# An antibody Fv against a barnase inhibitor

The starting design is an antibody Fv that rests on a largely helical surface of a barnase inhibitor from Bacteroidota. Its structures and binding effects, like those of every candidate, are computed estimates that only experiment could confirm.

Target sequence: MKTVKIDTNKIVDWNSFHKVFSDTMGFPGFYGNNMNAWIDCMTDIDNPGTGMTSVLVGKNETLVIELSNGRDLKERLPEIHEAILECSAFVNLRKLEFNEKALIAVSTNA

Starting design: VH: QVQLQESGPGLVEPSGTLSLTCAVSGGSSDGIPTYTWVRQTPGTGLEWIGEIFNGVERFYNPSLKSRVTISVDKSKNQFSLKLSSVIAADTAAYYCARKDLWRGPSYYWGQGTLVTVSS VL: DIQMTQSPSSLSASVGDRVSITCRASQNIGDKLNWYQQKPGKAPKLLINAASNLQSGVPSRVSGSGSGTDFTLTISSLQSEDFATYYCQQENVVPYTFGQGTKVEIK

Folding the sequences together gives this model.
Amino acid sequence: MKTVKIDTNKIVDWNSFHKVFSDTMGFPGFYGNNMNAWIDCMTDIDNPGTGMTSVLVGKNETLVIELSNGRDLKERLPEIHEAILECSAFVNLRKLEFNEKALIAVSTNA
Amino acid sequence: QVQLQESGPGLVEPSGTLSLTCAVSGGSSDGIPTYTWVRQTPGTGLEWIGEIFNGVERFYNPSLKSRVTISVDKSKNQFSLKLSSVIAADTAAYYCARKDLWRGPSYYWGQGTLVTVSS
Amino acid sequence: DIQMTQSPSSLSASVGDRVSITCRASQNIGDKLNWYQQKPGKAPKLLINAASNLQSGVPSRVSGSGSGTDFTLTISSLQSEDFATYYCQQENVVPYTFGQGTKVEIK
Repeated sequence: MKTVKIDTNKIVDWNSFHKVFSDTMGFPGFYGNNMNAWIDCMTDIDNPGTGMTSVLVGKNETLVIELSNGRDLKERLPEIHEAILECSAFVNLRKLEFNEKALIAVSTNA
Repeated sequence: QVQLQESGPGLVEPSGTLSLTCAVSGGSSDGIPTYTWVRQTPGTGLEWIGEIFNGVERFYNPSLKSRVTISVDKSKNQFSLKLSSVIAADTAAYYCARKDLWRGPSYYWGQGTLVTVSS
Repeated sequence: DIQMTQSPSSLSASVGDRVSITCRASQNIGDKLNWYQQKPGKAPKLLINAASNLQSGVPSRVSGSGSGTDFTLTISSLQSEDFATYYCQQENVVPYTFGQGTKVEIK
């Protein structure tokens, strides 16, 4: 089990959200700064040959995304907080449909 | 099967507001839908107007500046386009579209509706 | 905005010919390139997404390749129903811009 910590204090809008995740996960230089791109990159965290992230997990290993101050994020930016949860669930659903284990666990105090 | 149908006035006066609705039938509300508007003219070709991802992340073409608003009404399974302060160059065929990621990307398009801006 | 340049603007070919249409992006878009077919009076129809993923119901004679900035749509053996205009679209960075189109005429 591998953990990445997201400093939510740096997230103040959609642009900063994408920058924080792109920097933390090592998304590629062509990263489109949208949630479709986020889903594509996060779907490949167990696929080292794709170049979609530098943070990787093994097959059947879960990445824990720790949202520091998750309650504060939810209060300030409820749509962004919900997007993290829903899009993480969608990435997991893709894996489960192919009889693979869920990739992402979101740790938030919200 | 997902089906989309545009509706709205086909004629709009200059400086008025273009207002279109896309009715969505079929499909599951459980996915992560993207609702999109695209327009087409012989002069400008296909032009992406904007989209709303999952009801929360919104993008609009900068060429339309702040004149455009896309809205979703989940209870009616509809989404809409408003384009304010229209000019002759806004005359186009307008298409609505929906992208579903649930079982691989699927794009569903309406048949299109012509909107004419004429004084 | 990312500019999408298609080549050629039009072509004429016979049934059975192999045709190729190219699309160049003004910057790296990864594989986020769609190809559409459009017939007069109809909405665009998605043929290929993500550069090479053939959509359901699209015949296997249609294929796509490329990544980064250079992409190609190929029809290996042109059929009469392939007479249409073809558009590429980048779907990486908003606004999701289209190429100007390529009209394929069958002689």

Binder residues carry H: or L: for the heavy or light chain, numbered sequentially along each; target residues have no prefix.

In CDR-H2, H:F53 lies against M35, N36, I39 and C87, while H:E57 hydrogen-bonds to H18 and the M35 backbone. H:I32 and H:L101 meet F90, and H:W102 reaches L93 and E97. The light chain touches the loop from F30 to N34, and L:K32 forms a salt bridge with D40.

## CDR-H3 and the light-chain loops

With H:L101->F + L:I29->T + L:G30->K, predicted affinity decreases sharply from the starting level. Leucine lay against F90, whereas the bulkier phenylalanine only grazes N36 and R94. L:T29 loses a faint contact with F30, L:N28 stops packing there, and the backbone hydrogen bond from L:N92 to N34 disappears. Losses on both chains probably contribute.

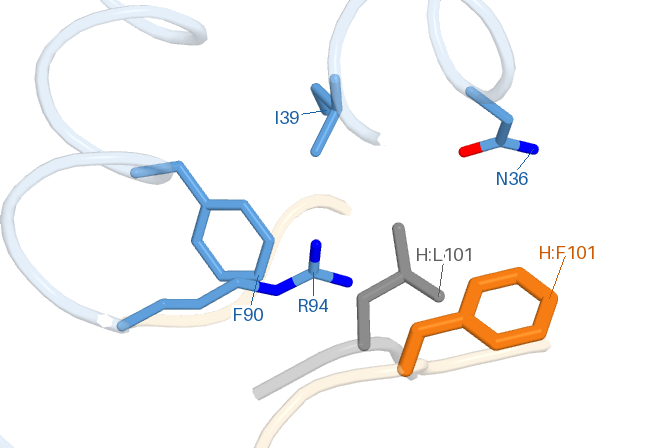
H:L101->F beside N36, I39, F90 and R94, with the old side chain gray, the new one orange and target residues blue. Dashes in these pictures mark polar contacts in a single prediction; the description keeps to bonds found in a majority of the models.

The candidate H:L101->K + L:N92->V + L:Y96->Q comes out behind in the prediction. Lysine keeps the F90 contact and adds a salt bridge to D40, but brings positive charge close to R94. The light chain gives up side-chain hydrogen bonds to the F30 backbone and N34. Repulsion and lost bonds may together outweigh the new bridge.

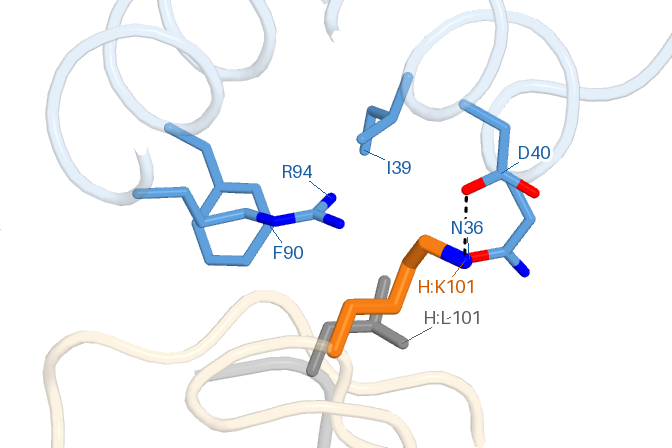
H:L101->K with N36, I39, D40, F90 and R94.

## CDR-H2 and its surroundings

Predicted affinity decreases steeply for H:F53->L + H:N54->Q + L:N28->S. Leucine contacts N34 and N36 instead of the nonpolar M35, I39 and C87, and H:Q54 hydrogen-bonds to N36 where asparagine bonded to E86. L:S28 leaves F30, and the L:N92 backbone bond to N34 is again missing. No single edit can be blamed.

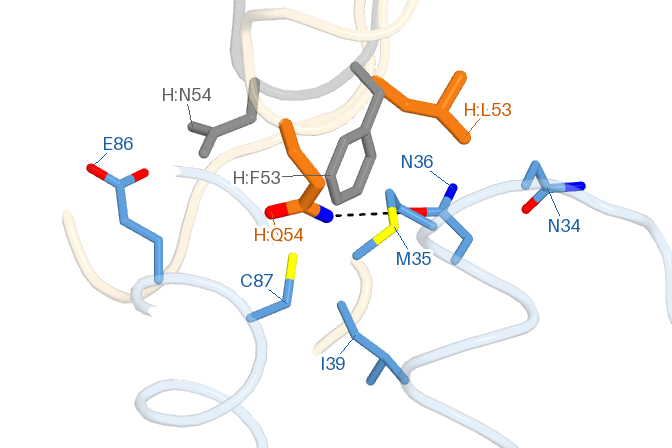
H:F53->L + H:N54->Q among N34, M35, N36, I39, E86 and C87.

H:F53->Y alone comes out far behind in the prediction. The complex cannot be placed reliably, so the new contacts are unknown. Tyrosine adds only a hydroxyl, which suggests that the mostly nonpolar site around M35, I39 and C87 lacks room or a bonding partner at the ring's tip.

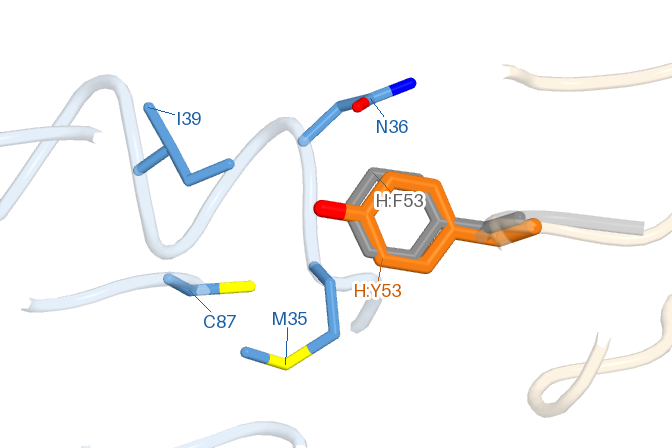
H:F53->Y with M35, N36, I39 and C87.

With H:V56->W, predicted affinity increases, and this candidate becomes the best design so far. Valine touched W14 and E79; tryptophan keeps both, extends over E82, A83 and E86, and hydrogen-bonds to E82. The broad indole, which offers both a flat face and a donor, appears to more than repay the lost bond between H:N54 and E86.

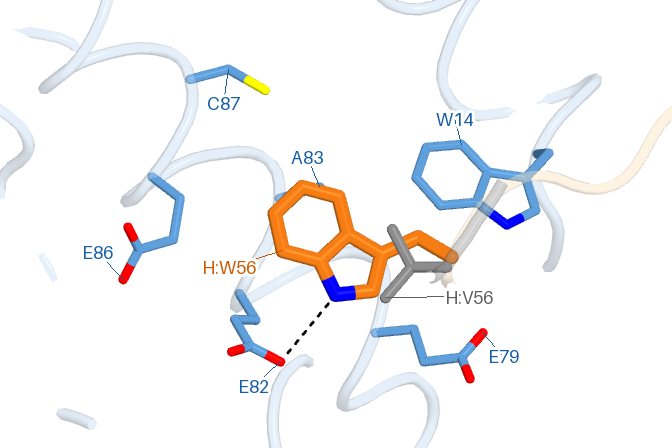
H:V56->W against W14, E79, E82, A83, E86 and C87.

On that background, H:F53->V + H:F59->L + H:L101->E leaves predicted affinity about unchanged. H:V53 and H:L59 barely reach residues the rings packed against, and H:W56 loses its bond to E82, but H:E101 retains F90. Meanwhile H:I32 gains contact with I39 and E86, and H:T34 bonds to N36. These gains may compensate, so H:F53 is not indispensable in every setting. H:V56->W remains the only edit kept.

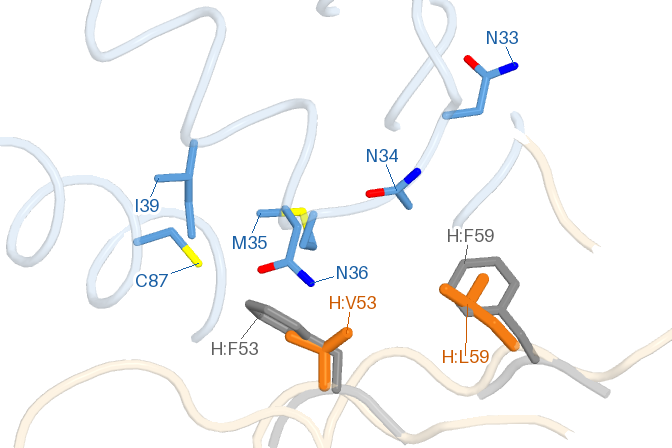
H:F53->V + H:F59->L near N33, N34, M35, N36, I39 and C87.

## The rim of the interface

H:F59->S + H:R103->P + L:N28->A comes out level in the prediction and is not retained. Packing on N34 and a salt bridge to E97 vanish, and contact with F30 fades. These interactions seem to contribute little, perhaps because water competes for them.

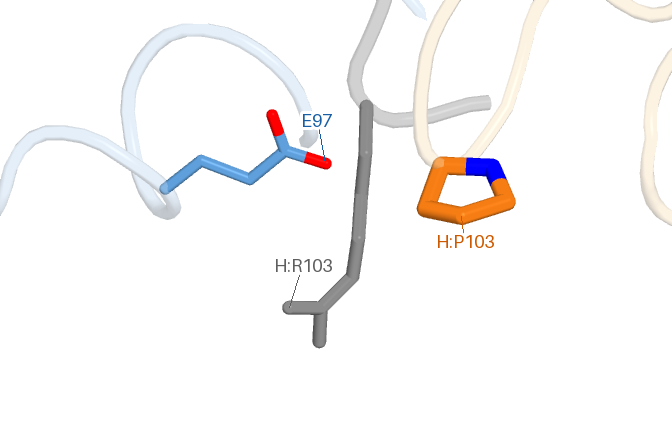
H:R103->P beside E97.

Predicted affinity also holds steady with H:R58->H, so arginine stays. Histidine drops the salt bridge to E79, while H:W56 picks up contact with C87. Either the bridge is worth little or the new packing offsets it.

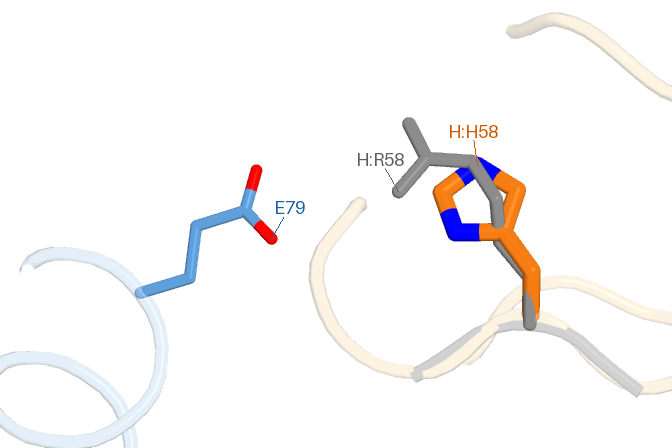
H:R58->H beside E79.

L:V93->I makes no appreciable difference to the prediction and is set aside. Both side chains merely brush G32, so the extra carbon apparently finds nothing to cover.

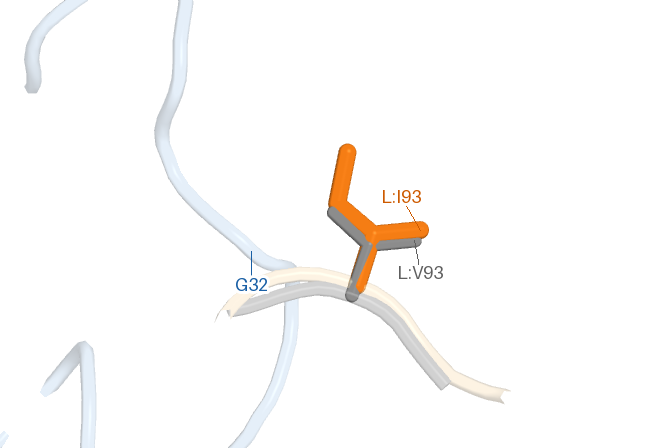
L:V93->I beside G32.

## The helix bearing F90 and E97

The candidate H:I32->V + H:W102->R + L:Y96->F comes out ahead in the prediction and becomes the best design so far, carrying H:W56 with it. In the preceding design, H:W102 packed on L93; arginine preserves that contact with its aliphatic stem, packs on E97 and forms a salt bridge with it. H:V32 keeps F90 but releases C87, and L:F96 lacks the hydroxyl that bonded to N34. The arginine is the likeliest source of the gain, although it is not tested alone.

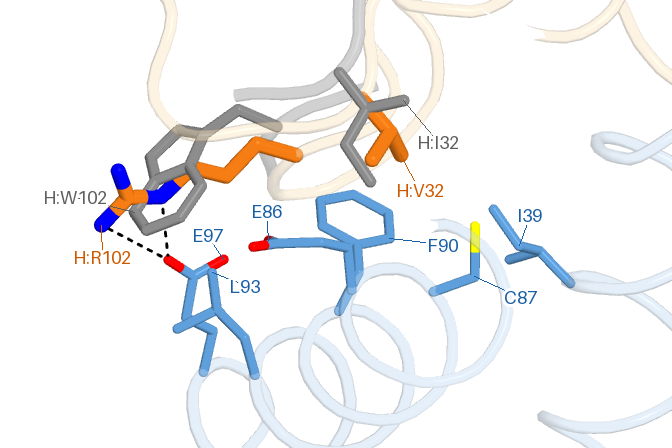
H:W102->R + H:I32->V with I39, E86, C87, F90, L93 and E97.

## Around M35 and its neighbors

Against this new design, predicted affinity decreases with H:F53->M + H:R103->Q + L:K32->S. Methionine retains only M35 from the ring's contacts, and serine cannot keep the salt bridge to D40. Position H:103 stays marginal, though H:R102 stops packing on E97. Reduced nonpolar coverage and the lost charge pair are both plausible causes.

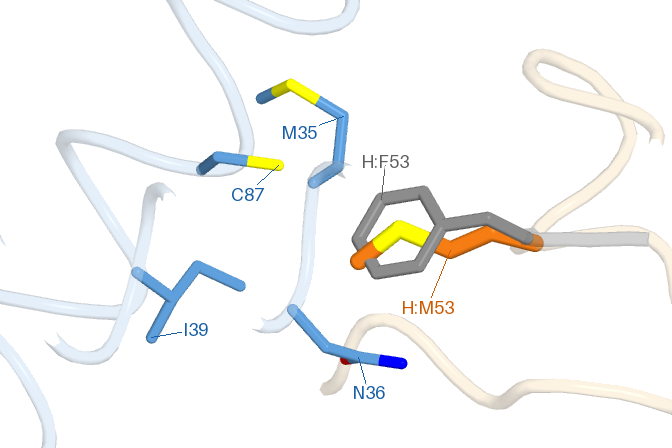
H:F53->M with M35, N36, I39 and C87.

H:G55->E + H:E57->Y + L:F96->Y falls far behind in the prediction. No dependable binding arrangement emerges, so any explanation is tentative. H:E55 would put an acid near E79, which glycine just touched, and a bulky H:Y57 would replace the carboxylate that bonded to H18 and the M35 backbone.

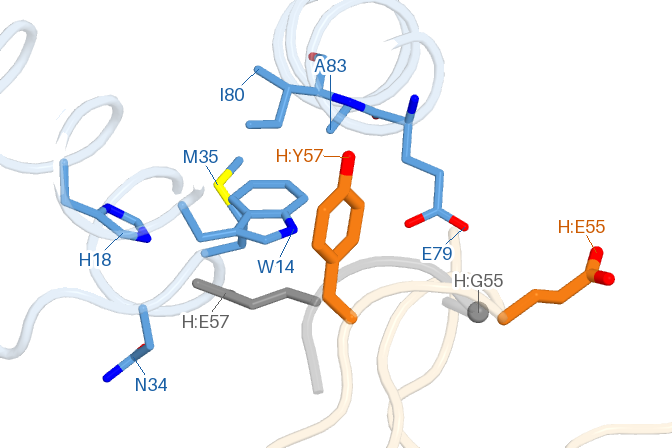
H:E57->Y + H:G55->E, laid onto the earlier design's pose, with W14, H18, N34, M35, E79, I80 and A83.

A large decrease in predicted affinity follows H:F53->M + H:E57->S + H:K99->S. Methionine again reaches only M35, and H:S99 loses a slight contact with N36. H:S57 still touches W14 but makes neither of glutamate's hydrogen bonds, presumably because it is too short. Adjacent parts of the interface thus thin out together.

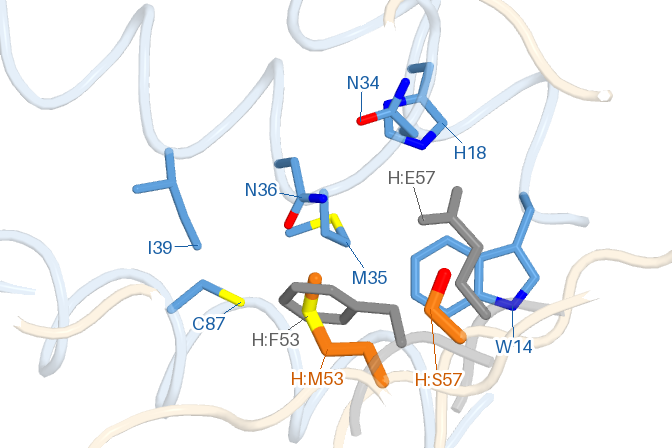
H:E57->S + H:F53->M among W14, H18, N34, M35, N36, I39 and C87.

## CDR-H3 and the polar contacts of CDR-H2

With H:R103->Y, predicted affinity is essentially the same, and the best design so far stands. Arginine only skimmed E97 and F98 in that design. Tyrosine packs on E97, but H:R102 ceases to, so one contact seems simply to replace another.

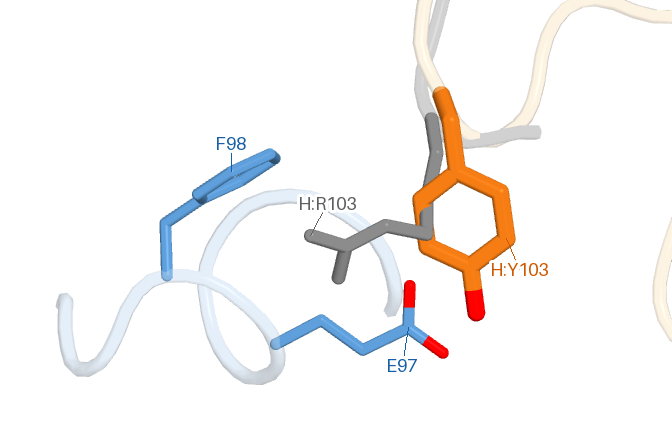
H:R103->Y beside E97 and F98.

H:E57->Q + H:L101->R + L:F96->Y comes out behind in the prediction. Glutamine keeps W14 and the bond to H18, but loses N34 and M35, including the backbone bond. H:R101 bonds to N36 and pairs with D40, yet sits close to R94, as lysine did. L:Y96 restores its bond to N34. The added bonds apparently fail to cover the losses at H:57 and the likely repulsion.

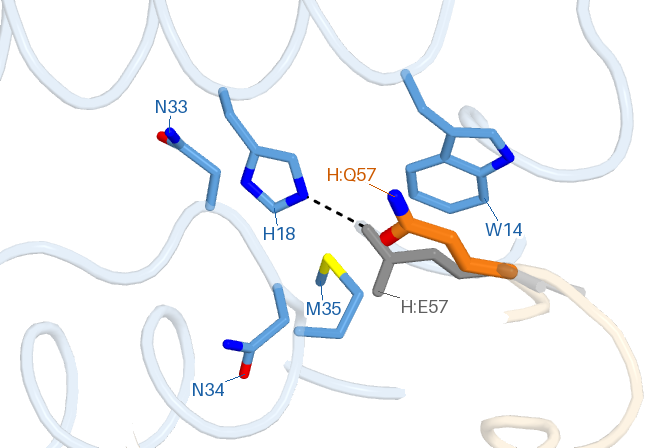
H:E57->Q with W14, H18, N33, N34 and M35.

## What the target wants from a binder

The best design overall carries H:I32->V + H:V56->W + H:W102->R + L:Y96->F. Its modelled interface is confident, and its predicted affinity is far above that of the start.

Final design: VH: QVQLQESGPGLVEPSGTLSLTCAVSGGSSDGVPTYTWVRQTPGTGLEWIGEIFNGWERFYNPSLKSRVTISVDKSKNQFSLKLSSVIAADTAAYYCARKDLRRGPSYYWGQGTLVTVSS VL: DIQMTQSPSSLSASVGDRVSITCRASQNIGDKLNWYQQKPGKAPKLLINAASNLQSGVPSRVSGSGSGTDFTLTISSLQSEDFATYYCQQENVVPFTFGQGTKVEIK

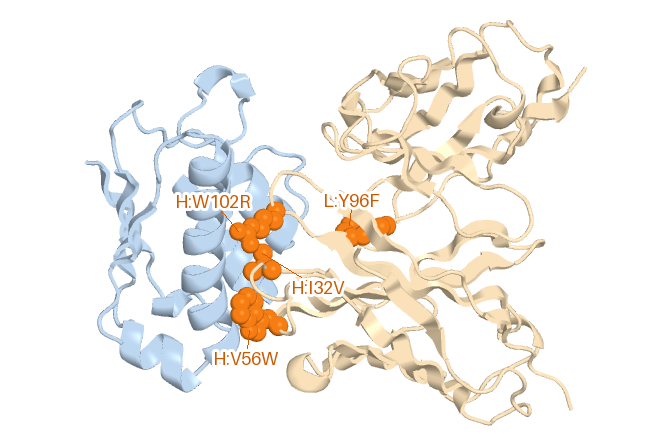
The whole final complex, with the target pale blue, the binder pale orange and side chains that differ from the start as orange spheres.

The predictions favor an interface centered on CDR-H2: tryptophan at H:56 spanning W14 and the helix from E79 to E86, phenylalanine at H:53 against M35, I39 and C87, and glutamate at H:57 accepting hydrogen bonds from H18 and the M35 backbone. The evidence is most direct for H:56, since H:57 changes only alongside other edits and valine is tolerated at H:53 in one combination.

Around this center, the favored design places aliphatic side chains at H:32 and H:101 against F90, arginine at H:102 opposite E97, lysine at L:32 opposite D40, and L:N92 bonded to the loop at F30 and N34. Positions H:58, H:59, H:103 and L:93 appear permissive.

The predictions argue against tyrosine at H:53 and, less directly, against replacing H:E57, loosening the L:N92 bonds, or giving H:101 a bulky ring or a positive charge near R94.